Researcher: The target is UPF0102 protein SALB1_2314, from Gammaproteobacteria: MVVGRLSRLTVGRDAETRVDRAARRHGWKRVARNYTVRGGELDLVYRTADLLVVVEVRYRSRDDYGGAVASVTPRKQRRIVLATRHLLAAHPEYADLAVRFDVVGVDDSDDFNWIENAFHAE

The starting minibinder is: MSRNGREKFYSVDEIEKEIEKIKKGESSLSNEEKIEIIKLYIGILKSKISYLEEIVEDTGSEEYKKLKKYRKELKELEKELKKLQ

The two are predicted to dock like this:
Amino acid sequence: MVVGRLSRLTVGRDAETRVDRAARRHGWKRVARNYTVRGGELDLVYRTADLLVVVEVRYRSRDDYGGAVASVTPRKQRRIVLATRHLLAAHPEYADLAVRFDVVGVDDSDDFNWIENAFHAE
Amino acid sequence: MSRNGREKFYSVDEIEKEIEKIKKGESSLSNEEKIEIIKLYIGILKSKISYLEEIVEDTGSEEYKKLKKYRKELKELEKELKKLQ
């Protein structure tokens, strides 16, 4: 890779896109990306047949595998939960879906560690 | 646990079950794989500890009992991690 003259678009390909691609390969339908309300933000949100899967993406070096979950602080968890409630209020069609909160640790490579059910509301 | 090249999927339940096997000496994972699982669980414990630290108001509560238990487990796993590294 040539650093200087390469378009920063190839270097700037973000980790959220890699996470989104993996979720779509599993057949999940994306409901939202960068959903923002007063008091909170959701990185990626998907639905399956019976789940609403809220995915928080955390940038971590590969050597810091466990740091991704720990970096989603209680304050951040509350903000995620608040934004999820707003999303559900705006979309009655999702009322019967169970909600799951996942955390994905990514670095600047193709690697990630996806932690399903990383935390719960409350 | 799902492994697809560099894309690794875990549930917290799967991590917890493997941690129990490691504690009993019953895990079939390699040393490198054990290190990975322990590091992930340490992160999960730290998250639980951070939450409890915010809500515990006195030392007589059930939340305080959980906090002490998780802190002890964290110390034990950090020692185990050092032994494997």

Modeller: All structures and binding outcomes here are predictions, with no affinity measurements behind them.

Researcher: The first round changes the binder's L to M at position 40, where leucine rests against target I115. What happens?

Modeller: The edit is predicted to be strongly deleterious. No reliable binding pose emerges, perhaps because flexible methionine fits this hydrophobic spot less well.

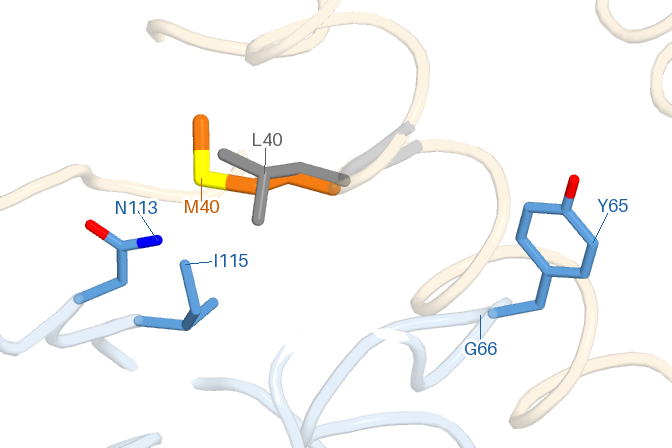
L to M at position 40, with the old side chain gray, the new one orange, and target Y65, G66, N113 and I115 blue. These views use one predicted model apiece and draw its polar contacts as dashes; a bond that most other predictions lack is treated as absent in the text.

Researcher: What about K to M at position 8 with E to K at position 54? K8 pairs its backbone with target F112 and W114; E54 contacts target P74 and salt-bridges R78.

Modeller: The pair badly underperforms in silico, leaving the pose uncertain. Lysine may repel target R78, though neither edit is isolated.

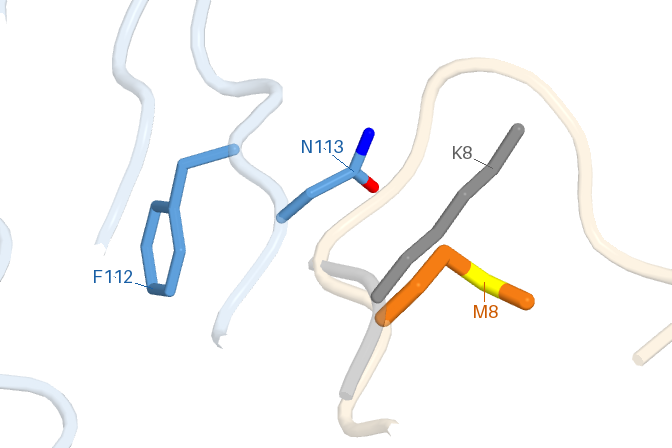
K to M at position 8, beside target F112 and N113.

Researcher: And I to V at position 15, in the first helix, which grazes target I115?

Modeller: The predicted effect is negative. Valine makes no lasting target contact, and binder R6 loses its packing against target D111. The shorter side chain probably lacks reach.

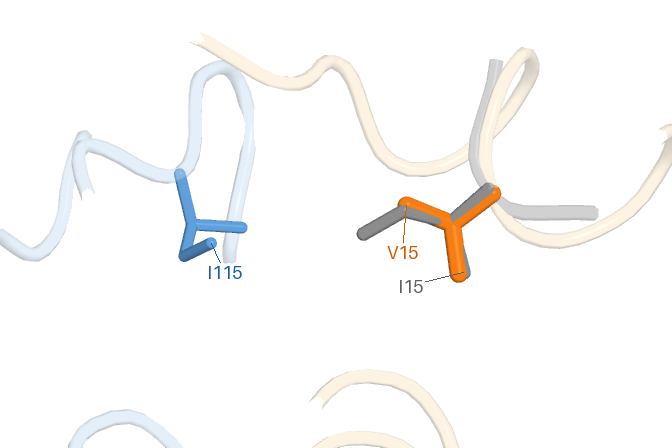
I to V at position 15, near target I115.

Researcher: Next come R to Y at position 6 and I to F at position 44. R6 contacts target D110, salt-bridges D111 and pairs backbones with F112; binder I44 skims target V69.

Modeller: Together they are predicted to diminish binding sharply. No dependable pose remains; lost charge pairing or added bulk could be responsible.

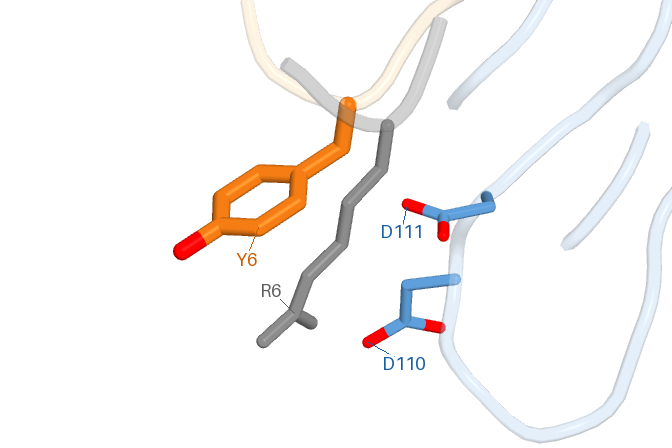
R to Y at position 6, beside target D110 and D111.

Researcher: How about I to Y at position 15 with G to L at position 43? I15 brushes target I115, and binder G43 brushes target G66, V69 and A70.

Modeller: This is predicted to be very harmful, so the starting design remains the current lead. The pose is unresolved, possibly because larger side chains crowd the interface.

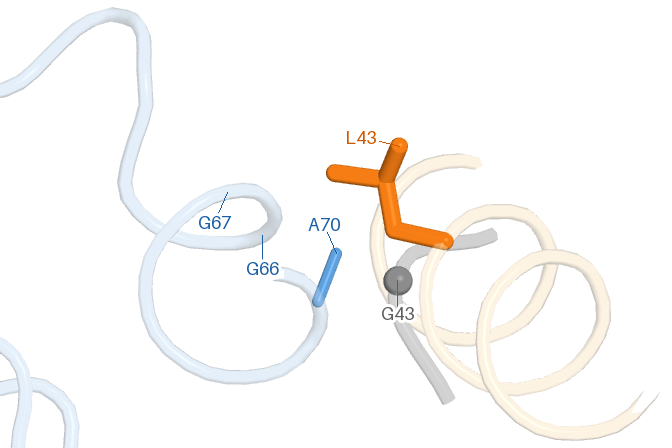
G to L at position 43, near target G66, G67 and A70.

Researcher: Consider Y to W at position 10, S to A at position 50 and Y to N at position 51. Y10 lies against target N113 and I115 and pairs backbones with W114 and E116. Binder S50 contacts target P74, while binder Y51 grazes target P74 and E122.

Modeller: The trio is predicted to be beneficial and becomes the current lead. W10 and A50 preserve their predecessors' contacts, while N51 hydrogen-bonds to target Q77. That bond may help, but the contributions cannot be separated.

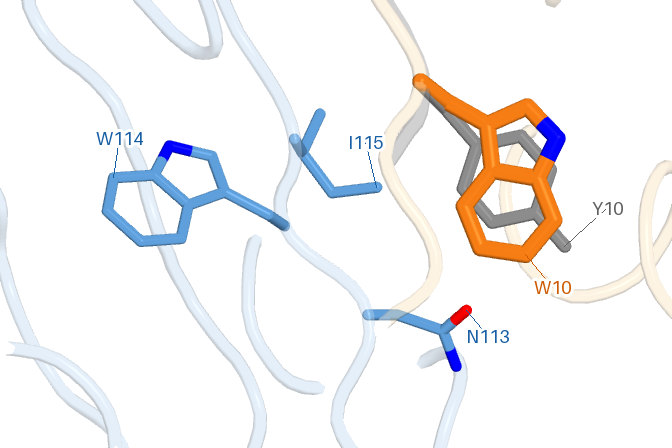
Y to W at position 10, beside target N113, W114 and I115.

Researcher: On this background, what does L to M at position 40 do? Leucine now contacts target N113 and I115.

Modeller: It underperforms the current lead in silico. Methionine keeps both contacts, and binder E7 and I15 gain packing, but R6 loses its salt bridge to target D111 and binder W10 its contact with target I115. Methionine may subtly shift the fit.

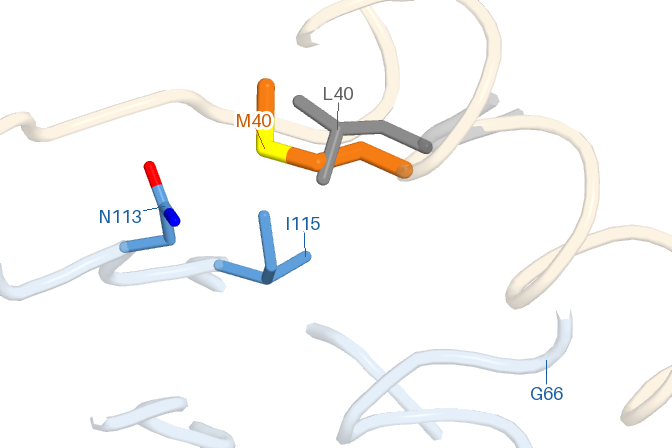
L to M at position 40, near target G66, N113 and I115.

Researcher: Take E to R at position 7, E to D at position 36 and L to R at position 40. E7 salt-bridges target R25 and contacts F112. Binder E36 grazes target N113, and binder L40 meets target N113 and I115.

Modeller: The predicted effect is strongly negative, with no trustworthy pose. Burying arginine's charge against target I115 is one plausible cause.

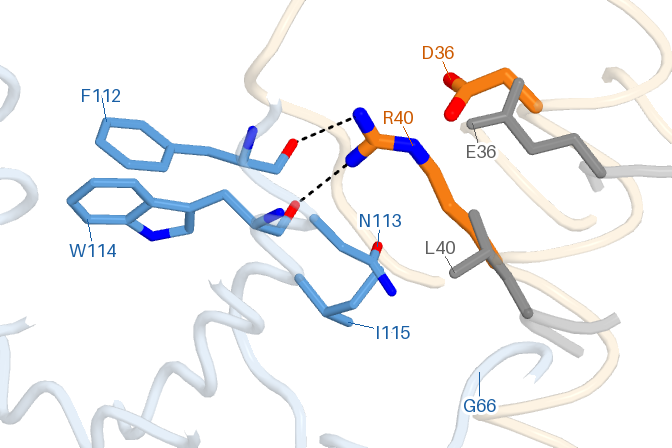
L to R at position 40 and E to D at position 36, near target G66, N113 and I115.

Researcher: What about R to Y at position 6 alone? Arginine salt-bridges target D111 and pairs backbones with F112.

Modeller: It is predicted to be harmful. The backbone bond survives but the salt bridge goes, suggesting that positive charge suits this acidic patch.

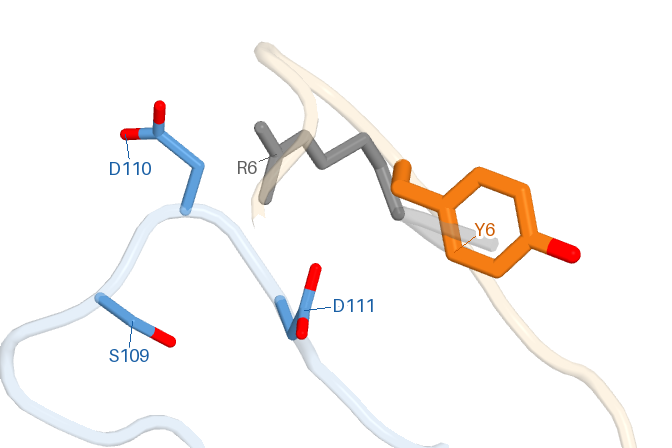
R to Y at position 6, beside target S109, D110 and D111.

Researcher: And N to Y at position 4, a loop residue without persistent target contact?

Modeller: That is predicted to be neutral, and the current lead stands. Tyrosine finds no stable partner either, which probably explains it.

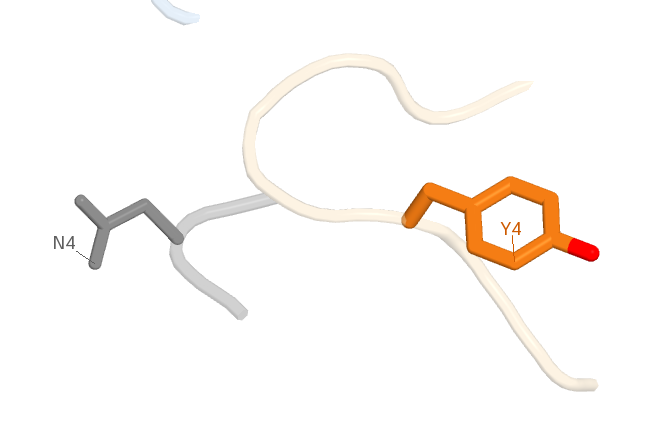
N to Y at position 4, with the old binder overlaid on the new pose and no target residue close enough to draw.

Researcher: This round pairs E to M at position 36 with K to G at position 39. The old residues lightly touch target N113 and G66, respectively.

Modeller: The pair is predicted to boost binding and joins the current lead. Binder M36 and L40 now nestle against target Y65, and binder G39 forms a backbone hydrogen bond with target G66. Glycine may allow a closer approach while methionine covers the aromatic ring, though neither is tested alone.

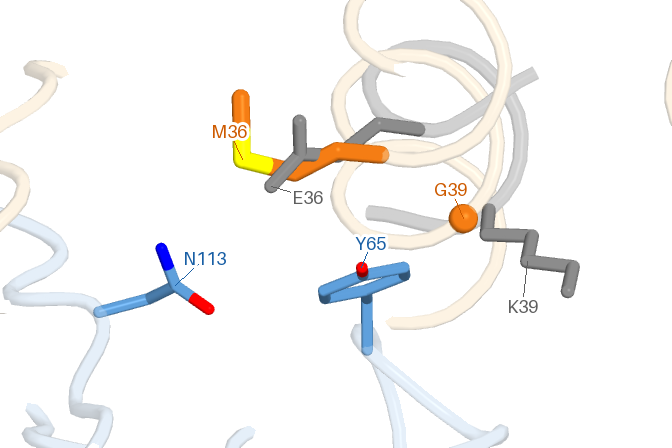
K to G at position 39 and E to M at position 36, near target Y65 and N113.

Researcher: What of F to Q at position 9 with N to Q at position 51? F9 sits against target H26 and W114; binder N51 hydrogen-bonds to target Q77.

Modeller: They are predicted to be highly deleterious. Q51 keeps its bond, but Q9 retains only target W114, and binder E7 loses its salt bridge to target R25. Lost aromatic packing seems the likelier cause.

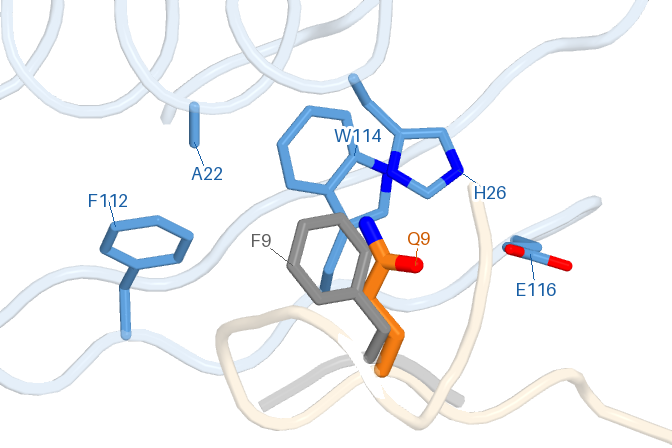
F to Q at position 9, among target H26, F112 and W114.

Researcher: And W to N at position 10? Its steady contacts are now backbone bonds to target W114 and E116.

Modeller: That underperforms severely in silico. Both bonds persist, although binder K8 loses its backbone bond to target F112. The contacts explain little; an aromatic residue may support the strand better than asparagine.

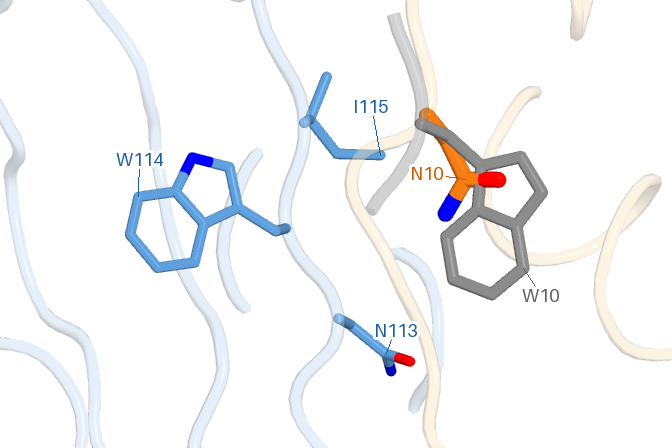
W to N at position 10, beside target N113, W114 and I115.

Researcher: How does E to N at position 7 fare? Glutamate salt-bridges target R25 and touches F112.

Modeller: It is predicted to be helpful and enters the current lead. N7 trades those contacts for a hydrogen bond to target N113 involving the backbone. Binder R6 and K8 lose their backbone bonds to target F112, but K8 now leans on that residue and salt-bridges target D111, while binder I15 meets target I115. The loop appears to settle into a better arrangement.

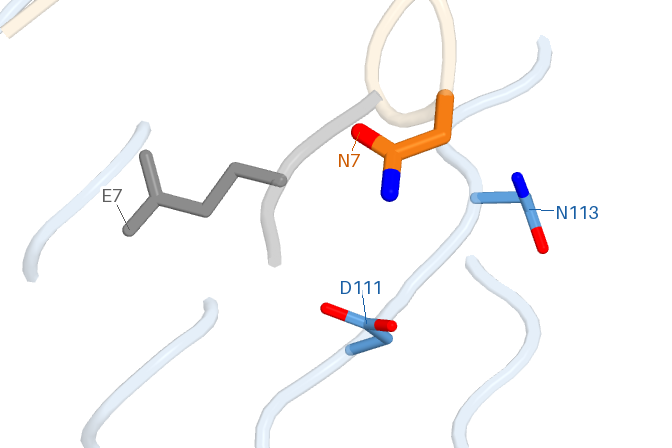
E to N at position 7, near target D111 and N113, with the old binder overlaid on the new pose.

Researcher: Consider R to W at position 3, N to V at position 7 and L to I at position 40. R3 has no regular partner, N7 bonds to target N113, and binder L40 contacts target Y65 and I115.

Modeller: The combination is predicted to diminish binding greatly. W3 nestles among target A22, A23, H26, W28 and W114, hydrogen-bonding to H26. Binder V7 meets target F112 and W114, and binder I40 keeps leucine's contacts. The backbone bonds to target F112 return, but binder K8 loses its salt bridge and packing, and F9 exchanges target H26 for E116. Those losses may outweigh the gains, though the contacts don't settle it.

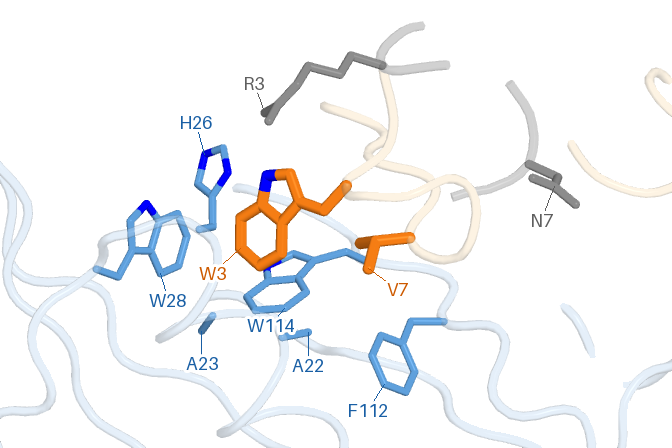
R to W at position 3 and N to V at position 7, near target H26, W28, F112 and W114, with the old binder overlaid on the new pose.

Researcher: What about K to L at position 8, V to E at position 12 and E to I at position 54? K8 engages target D111, F112 and W114. Binder V12 pairs backbones with target E116, and binder E54 meets target P74 and R78.

Modeller: The predicted effect is very negative, and no credible pose forms. Removing two salt bridges and placing an acid near target E116 could both contribute.

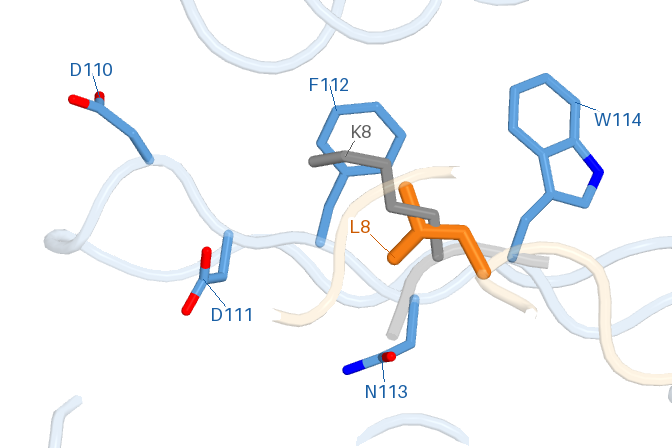
K to L at position 8, beside target D111, F112 and W114.

Researcher: Which design is best overall?

Modeller: The current lead, carrying N7, W10, M36, G39, A50 and N51, far outperforms the start in silico, with a confidently predicted interface: MSRNGRNKFWSVDEIEKEIEKIKKGESSLSNEEKIMIIGLYIGILKSKIANLEEIVEDTGSEEYKKLKKYRKELKELEKELKKLQ

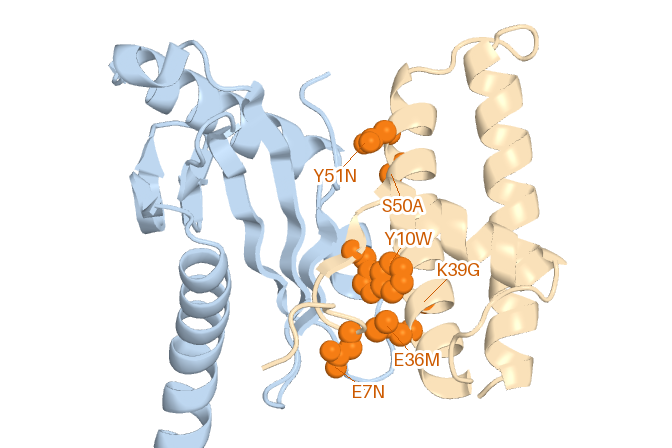
The final complex, with the target pale blue, the binder pale orange and side chains that differ from the start as orange spheres.

Researcher: What does this target want from a binder?

Modeller: The predictions favor backbone pairing of binder positions 8, 10 and 12 with target W114 and E116, supported by aromatics at 9 and 10. In the preceding loop, they favor asparagine at 7 and positive residues at 6 and 8, near target D111. Isoleucine at 15 and leucine at 40 suit target I115.

Along the binder's second helix, where the evidence comes mostly from combined edits or contacts alone, they favor methionine at 36 against target Y65, glycine at 39 beside G66, serine at 47 for Q77, a small residue at 50 against P74, and glutamate at 54 facing R78.

They argue against small or polar replacements for the strand's aromatics, methionine at 40 and, less certainly, charge at 40 or extra bulk at 43 and 44.